# Fitting a minibinder to a surface of mixed chemistry

How does a small protein grip a surface where greasy side chains lie right beside charged ones? Covering hydrocarbon is usually favorable, but a polar group stripped of water needs a new partner. That was the problem posed by a largely helical site on our target, a cyclic nucleotide-binding domain-containing protein from Bacteroidota.

The target sequence: MEEFWKYINRYATISTAAQEAWQELLKEQKLARHEHLLLEGAIPRRVHFIKKGLLSYFYTDKDGAMVIKKFFPEQTLVASTSAMLLKQPSKFTIQALEETEIISYPFEQFSRLTAQFPDIARFYIHYLEQHWVIEKEIGEISLKHETAGQRYAEFKQNHPQLLQRLKLHHIASYLGITPTQLSRIRAEL

The starting minibinder, 66 residues long: SYAAFREIARLFRNSANATPEEFEELIRLVKRLIAELKPKTETDYVILHIFQLSERYFKSQLAALQ

Predicted starting complex, target first:
């Protein structure tokens, strides 16, 4: 689909030959609201692009509480990356928060394409650097040095469209605070 | 360390016009970084994966220039 290639081309120019090879791996899928795409404990094998909708990426703690690590809106890739690389059970669940349309591909076959096509390799290295290392490093600094109020303000500034699509407890879980704490922060805007 | 990773990622992004000698140096550098990395965290394994991808990419580009 055109949205998928537009997203990929943000990271690298993909040749026609490479695009045709990768295209053969792509599958479209629809998810109902609340449907699970990956359950904690399953070995993840696919990477997913969100054409429409919203996915959450979370684990359940020992007390049964949902701990949301990320939201994945339109125009993002999602996977349980370390578990997939290590061929281990995922520590995370991926669940649709809305009716969602995805384009997915098998990681093992994609990995072979990175060996065959330098432009696909270039995409993948840029993607991992941007979204796994730089963003994760920035996120770790934020947790160490920012208050919950500051993290909420950044979330609001960086993801204004998500505020209207998410329930209070989803946002609170993502920020690592209670819904009561979040209500107080929002009132003090 | 993030510093070593950032250096390799930057060099990878700027390697489009690298000479064979520069690719040989990049390959030696990334091989050393792989040997020194003792992955413990989820991020360390992603960094290792990136180093392995970069090594393969540099080798492929060097071969294409020869």

All structures here were computed, and every binding outcome was inferred from them rather than measured. The binder met the target with helices 1 and 3. Each design made one replacement in the incumbent, meaning the best binder so far.

## 1. E to F at position 42

Compared with the incumbent, the binder carrying E to F at position 42 showed a large loss of predicted affinity. On helix 3, the glutamate had hydrogen-bonded to target S82. Phenylalanine cannot make that bond, but this binder could not be placed reliably on the target, so the cause remained uncertain.

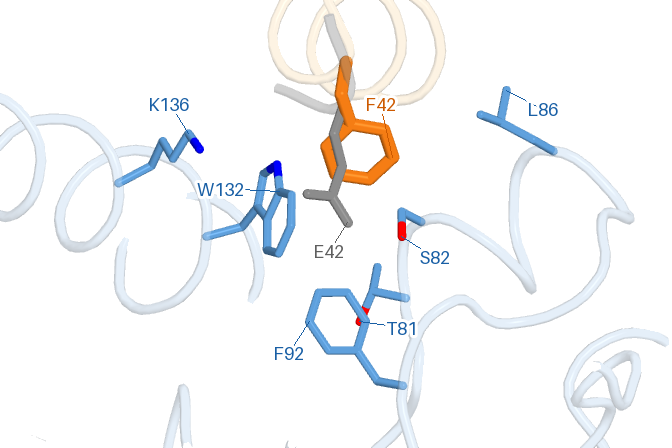
E to F at position 42, with the old side chain in gray, the new one in orange, and target residues including S82, L86 and F92 in blue. Only one of the repeated predictions is pictured each time, with dashes for its possible hydrogen bonds; some don't hold up in repeat predictions, and the text doesn't count them.

## 2. V to S at position 46

Here's what V to S at position 46 did: it sharply lowered predicted affinity. The valine, on helix 3, had rested against target W132. The serine design gave no trustworthy arrangement to inspect, though a small polar group was plausibly a poor partner for that broad ring.

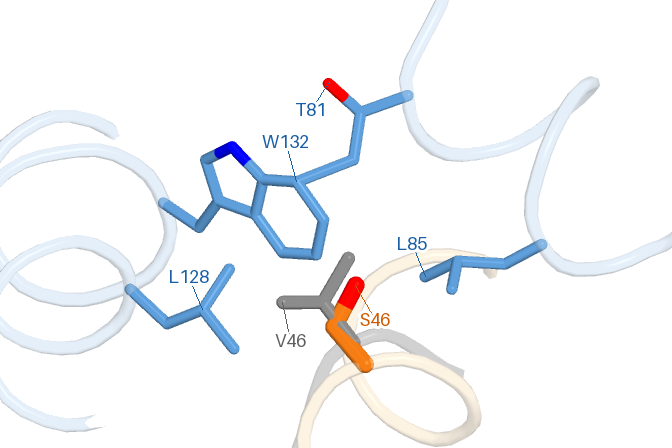
V to S at position 46, with target T81, L85, L128 and W132.

## 3. I to E at position 50

Predicted affinity for the design with I to E at position 50 went down steeply. This helix 3 isoleucine had touched target L128, whereas the glutamate lay against target I125. Putting a charge among hydrocarbon side chains probably carried a heavy price in lost hydration.

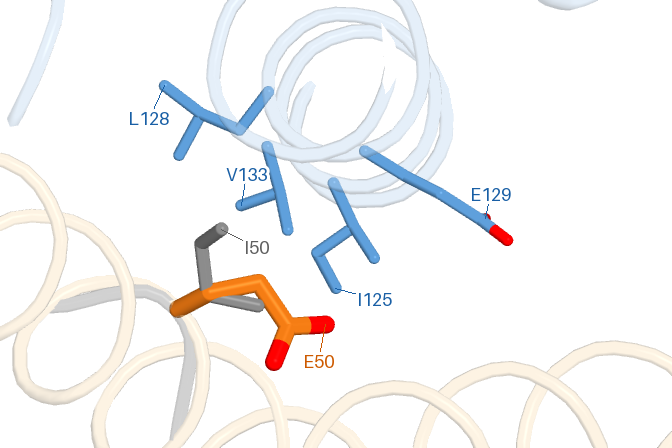
I to E at position 50, with target I125, L128, E129 and V133.

## 4. H to W at position 49

With H to W at position 49, the modelled binder seemed to hold the target less strongly than the incumbent. The helix 3 histidine had touched target L85 and Y124, hydrogen-bonding to the latter. Tryptophan kept both neighbors and reached target F107, but lost the bond. Its bulk may also have shifted the helix, since binder L53 left target Y124 and binder R56 left target T114 and A115.

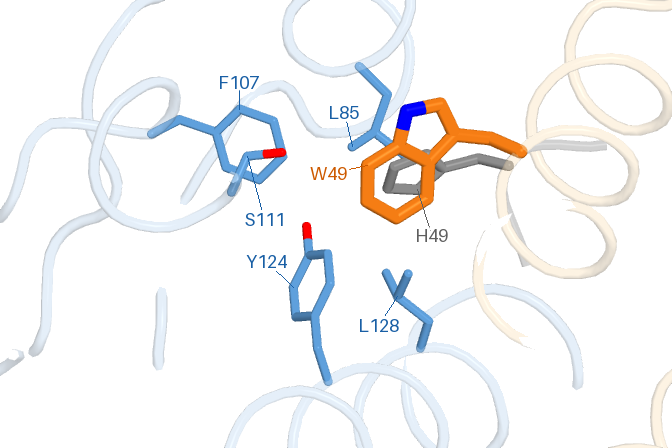
H to W at position 49, with target L85, F107 and Y124.

## 5. H to L at position 49

Against the incumbent, the binder carrying H to L at position 49 showed a loss of computed affinity. Leucine met target L85, Y124 and L128, yet offered the tyrosine no hydrogen bond. Both replacements here gave up that bond, suggesting that extra nonpolar contact could not make up for it.

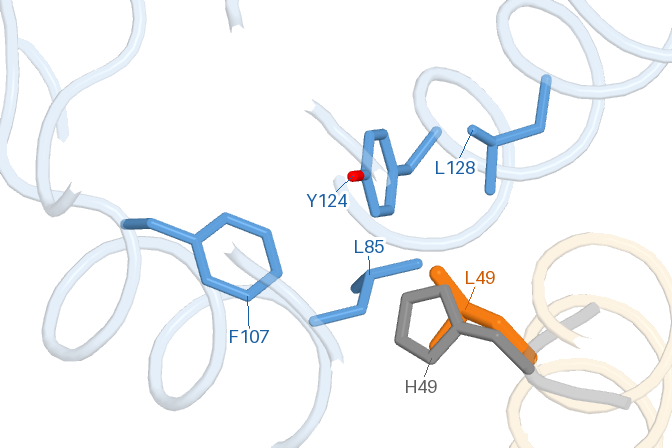
H to L at position 49, with target L85, Y124 and L128.

## 6. R to D at position 13

What did R to D at position 13 do? It lowered predicted affinity. From helix 1, the arginine had leaned on target H126 and formed a salt bridge with target E129. Aspartate hydrogen-bonded to H126, but the bridge vanished, as did the contacts of binder R56. A negative charge near E129 was probably unwelcome.

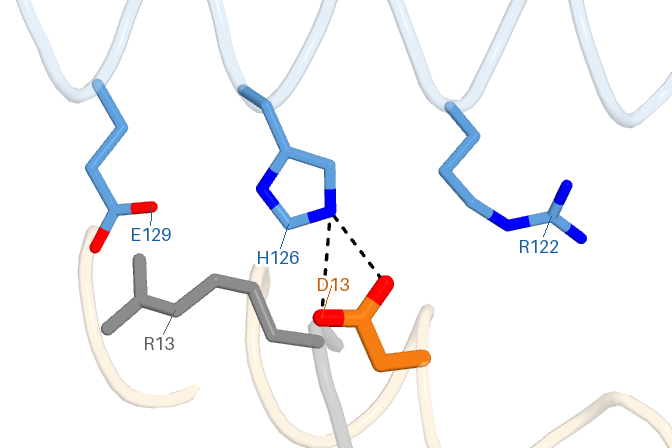
R to D at position 13, with target R122, H126 and E129.

## 7. R to Y at position 56

Predicted affinity with R to Y at position 56 went down. The helix 3 arginine had hydrogen-bonded to target T114 and lain against A115 beside it, while tyrosine found no lasting partner. The rigid ring apparently could not follow the same path.

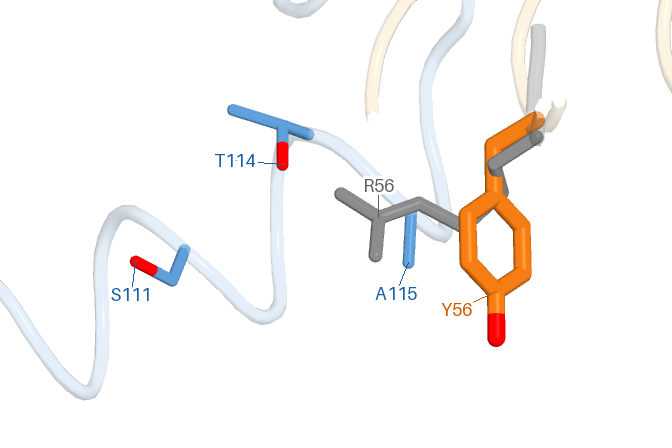
R to Y at position 56, with target S111, T114 and A115.

## 8. E to Y at position 42

The design with E to Y at position 42 was predicted to bind less strongly than the incumbent. Tyrosine touched target S82, L86 and K91, and hydrogen-bonded to target Q88 instead of S82. Together with the phenylalanine result, this suggested that the spot suited glutamate better than an aromatic ring, even a well-connected one.

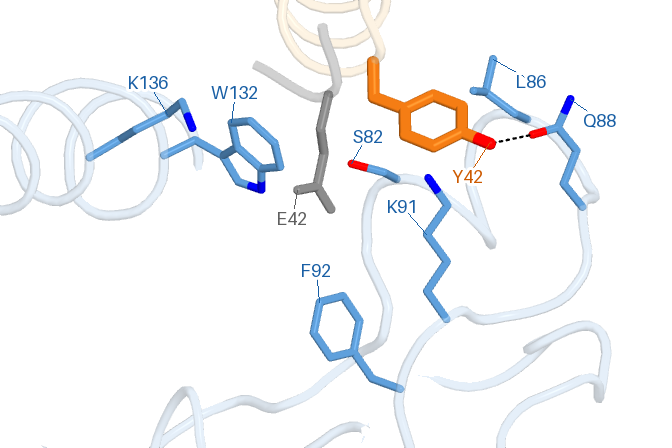
E to Y at position 42, with target S82, L86, Q88 and K91.

## 9. F to S at position 12

Compared with the incumbent, the binder carrying F to S at position 12 showed essentially no change in predicted affinity. The helix 1 phenylalanine had spanned target R122, I125 and H126. Serine reached only I125, which binder Y57 now also touched, and binder E42 lost its hydrogen bond. The ring apparently brought little net benefit, but the incumbent stayed.

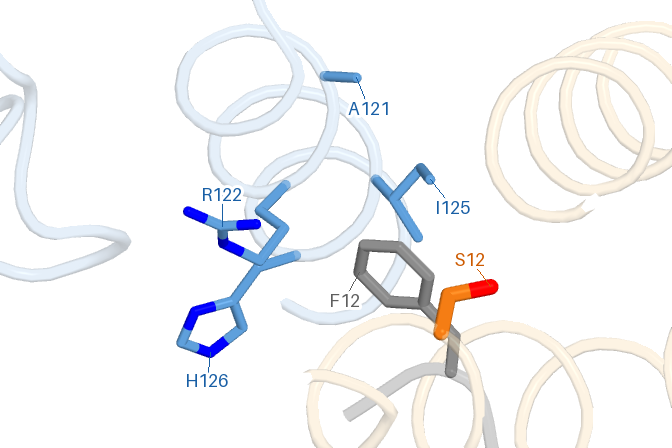
F to S at position 12, with target R122, I125 and H126.

## 10. Q to F at position 61

Here's what Q to F at position 61 did: it reduced computed affinity. Late in helix 3, the glutamine had only grazed target P118. Phenylalanine settled against that proline, but binder R56 lost its hold on target T114 and A115, perhaps costing more than the new contact earned.

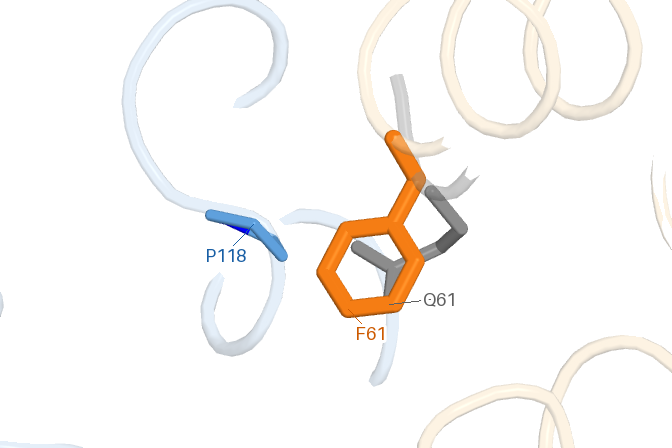
Q to F at position 61, with target P118.

## 11. Y to I at position 45

Predicted affinity with Y to I at position 45 went up, and this design became the incumbent. Both side chains reached target L86 from helix 3, so the visible gains lay elsewhere: binder T43 and I47 met target V133, and binder V46 met target L128. The smaller residue may have let the helix sit closer.

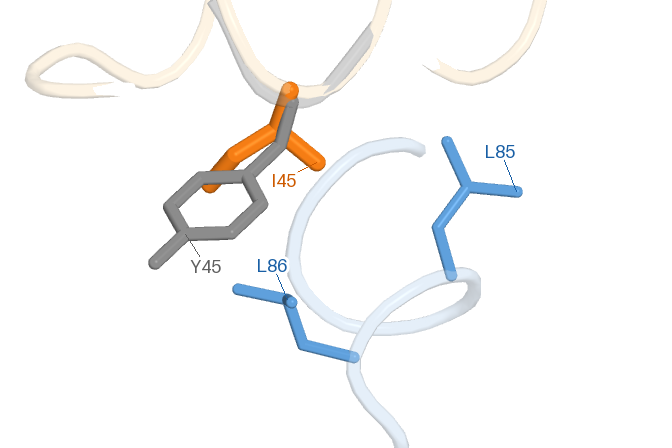
Y to I at position 45, with target L85 and L86.

## 12. F to A at position 5

With F to A at position 5, the modelled binder seemed to hold the target more strongly than the incumbent, and the replacement was kept alongside I45. The helix 1 phenylalanine had touched target E129 and V133; alanine retained only V133. However, binder Y2 gained target K136 and E140, and binder R6 reached V133 while giving up its salt bridge to target E137. Removing the ring perhaps let the helix settle differently, outweighing the contacts it lost.

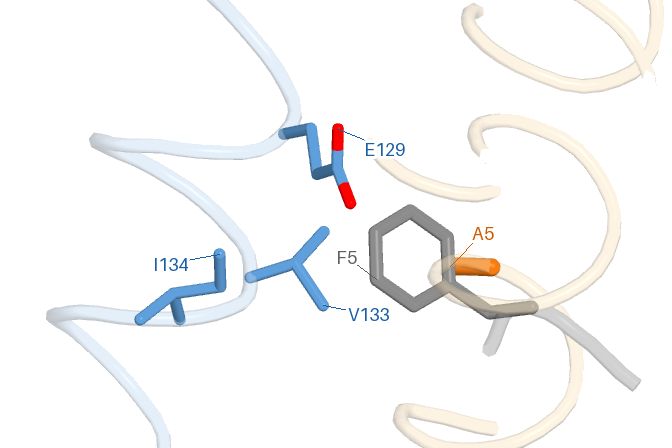
F to A at position 5, with target E129, V133 and I134.

## 13. L to M at position 53

Relative to the incumbent, the binder carrying L to M at position 53 showed about the same predicted affinity, and was set aside. Both helix 3 side chains nestled against target Y124 and I125, as one might expect of similarly sized nonpolar residues.

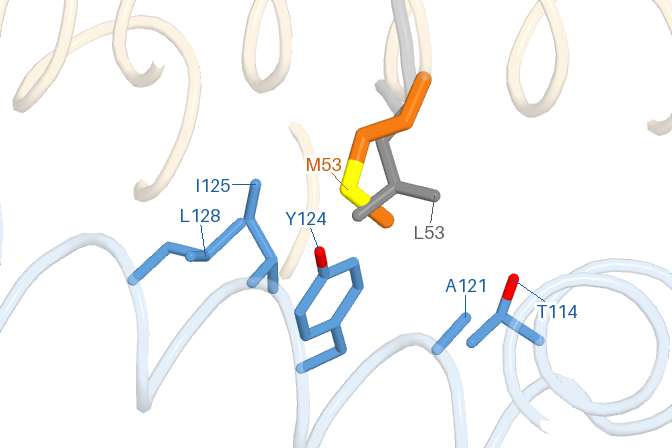
L to M at position 53, with target Y124, I125 and L128.

## 14. R to K at position 6

What did R to K at position 6 do? It left predicted affinity roughly unchanged, so arginine stayed. On helix 1, arginine had lain along target V133 and I134. Lysine kept V133 and exchanged I134 for a salt bridge to target E137, apparently an even trade.

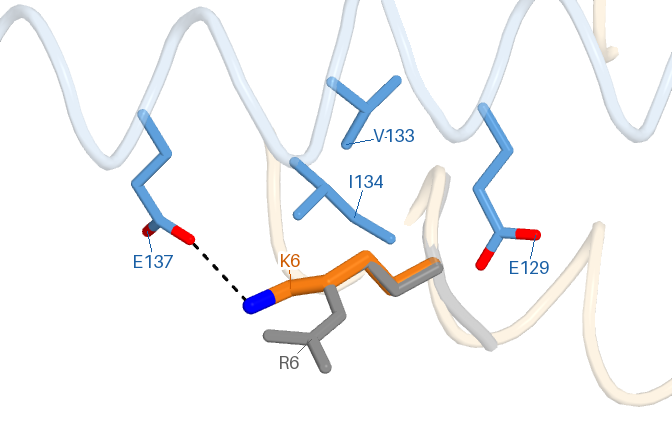
R to K at position 6, with target V133, I134 and E137.

## 15. F to V at position 12

Predicted affinity with F to V at position 12 rose, giving a new incumbent. Phenylalanine had by then been touching target A121, R122 and I125; valine met I125 and H126. Binder Y57 gained packing against target R122, though binder I45 drew away from target S82 and L85. Since serine had only tied, in an earlier background, valine may have offered a useful combination of modest size and nonpolar surface.

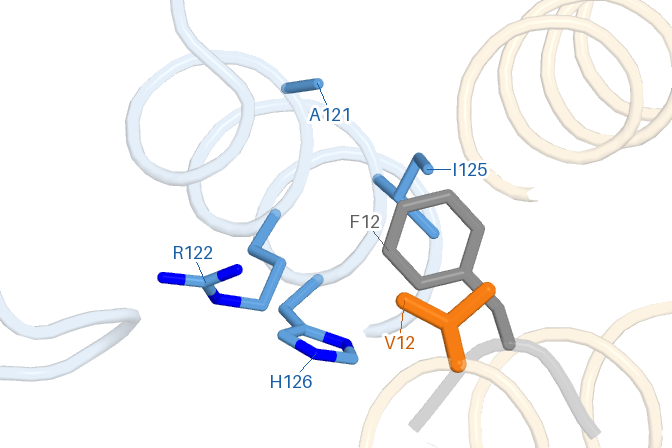
F to V at position 12, with target A121, R122, I125 and H126.

## 16. V to Y at position 46

The design with V to Y at position 46 was predicted to bind less strongly than the incumbent. Valine had sat against target L128 and W132. Tyrosine kept W132, added target T81, S82 and L85, and hydrogen-bonded to the S82 backbone, but left L128. With serine also disfavored, this position appeared to need something compact and greasy.

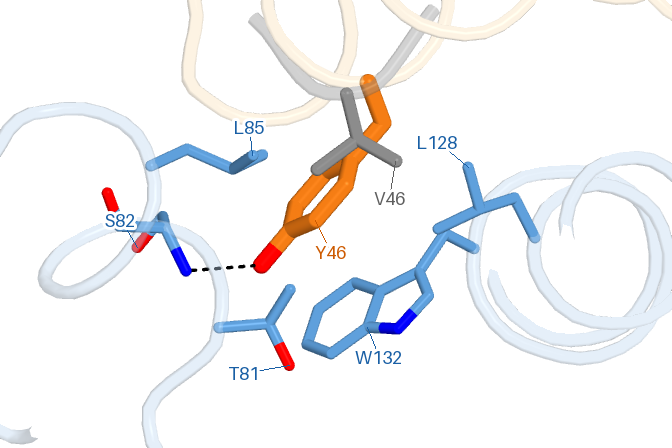
V to Y at position 46, with target T81, S82, L85, L128 and W132.

## What this target asked of a binder

The best design overall was design 15, combining Y to I at position 45, F to A at position 5 and F to V at position 12. Its predicted binding was far better than that of the starting binder.

Its sequence: SYAAAREIARLVRNSANATPEEFEELIRLVKRLIAELKPKTETDIVILHIFQLSERYFKSQLAALQ

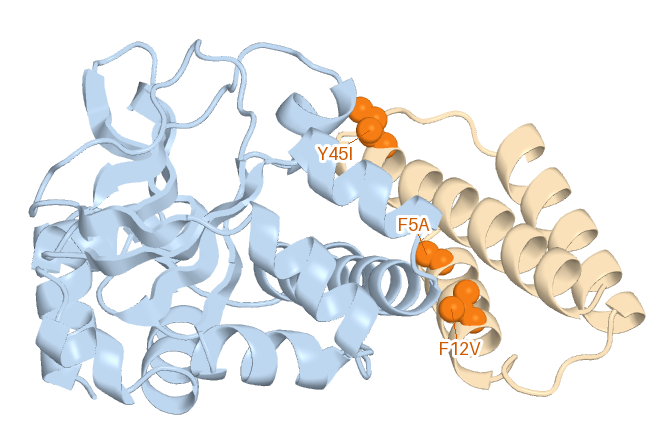
The whole final complex, with the target in pale blue, the binder in pale orange and side chains that differ from the start as orange spheres.

On binder helix 3, the predictions favored aliphatic side chains at I45, V46, I50 and L53, covering target L86, Y124, I125, L128 and W132, with methionine tolerated at 53. Around them, they favored the hydrogen-bonding binder residues E42, H49 and R56, paired respectively with target S82, Y124 and T114.

On helix 1, they favored small nonpolar residues at 5 and 12, arginine at 13 facing target E129, and either arginine or lysine at 6. Binder Y2 and Y57 also lined the interface, though neither was varied.

Above all, the predictions favored avoiding polar or charged replacements at 46 and 50, an acid at 13, and aromatic bulk brought in at the expense of an existing hydrogen bond or a compact nonpolar fit.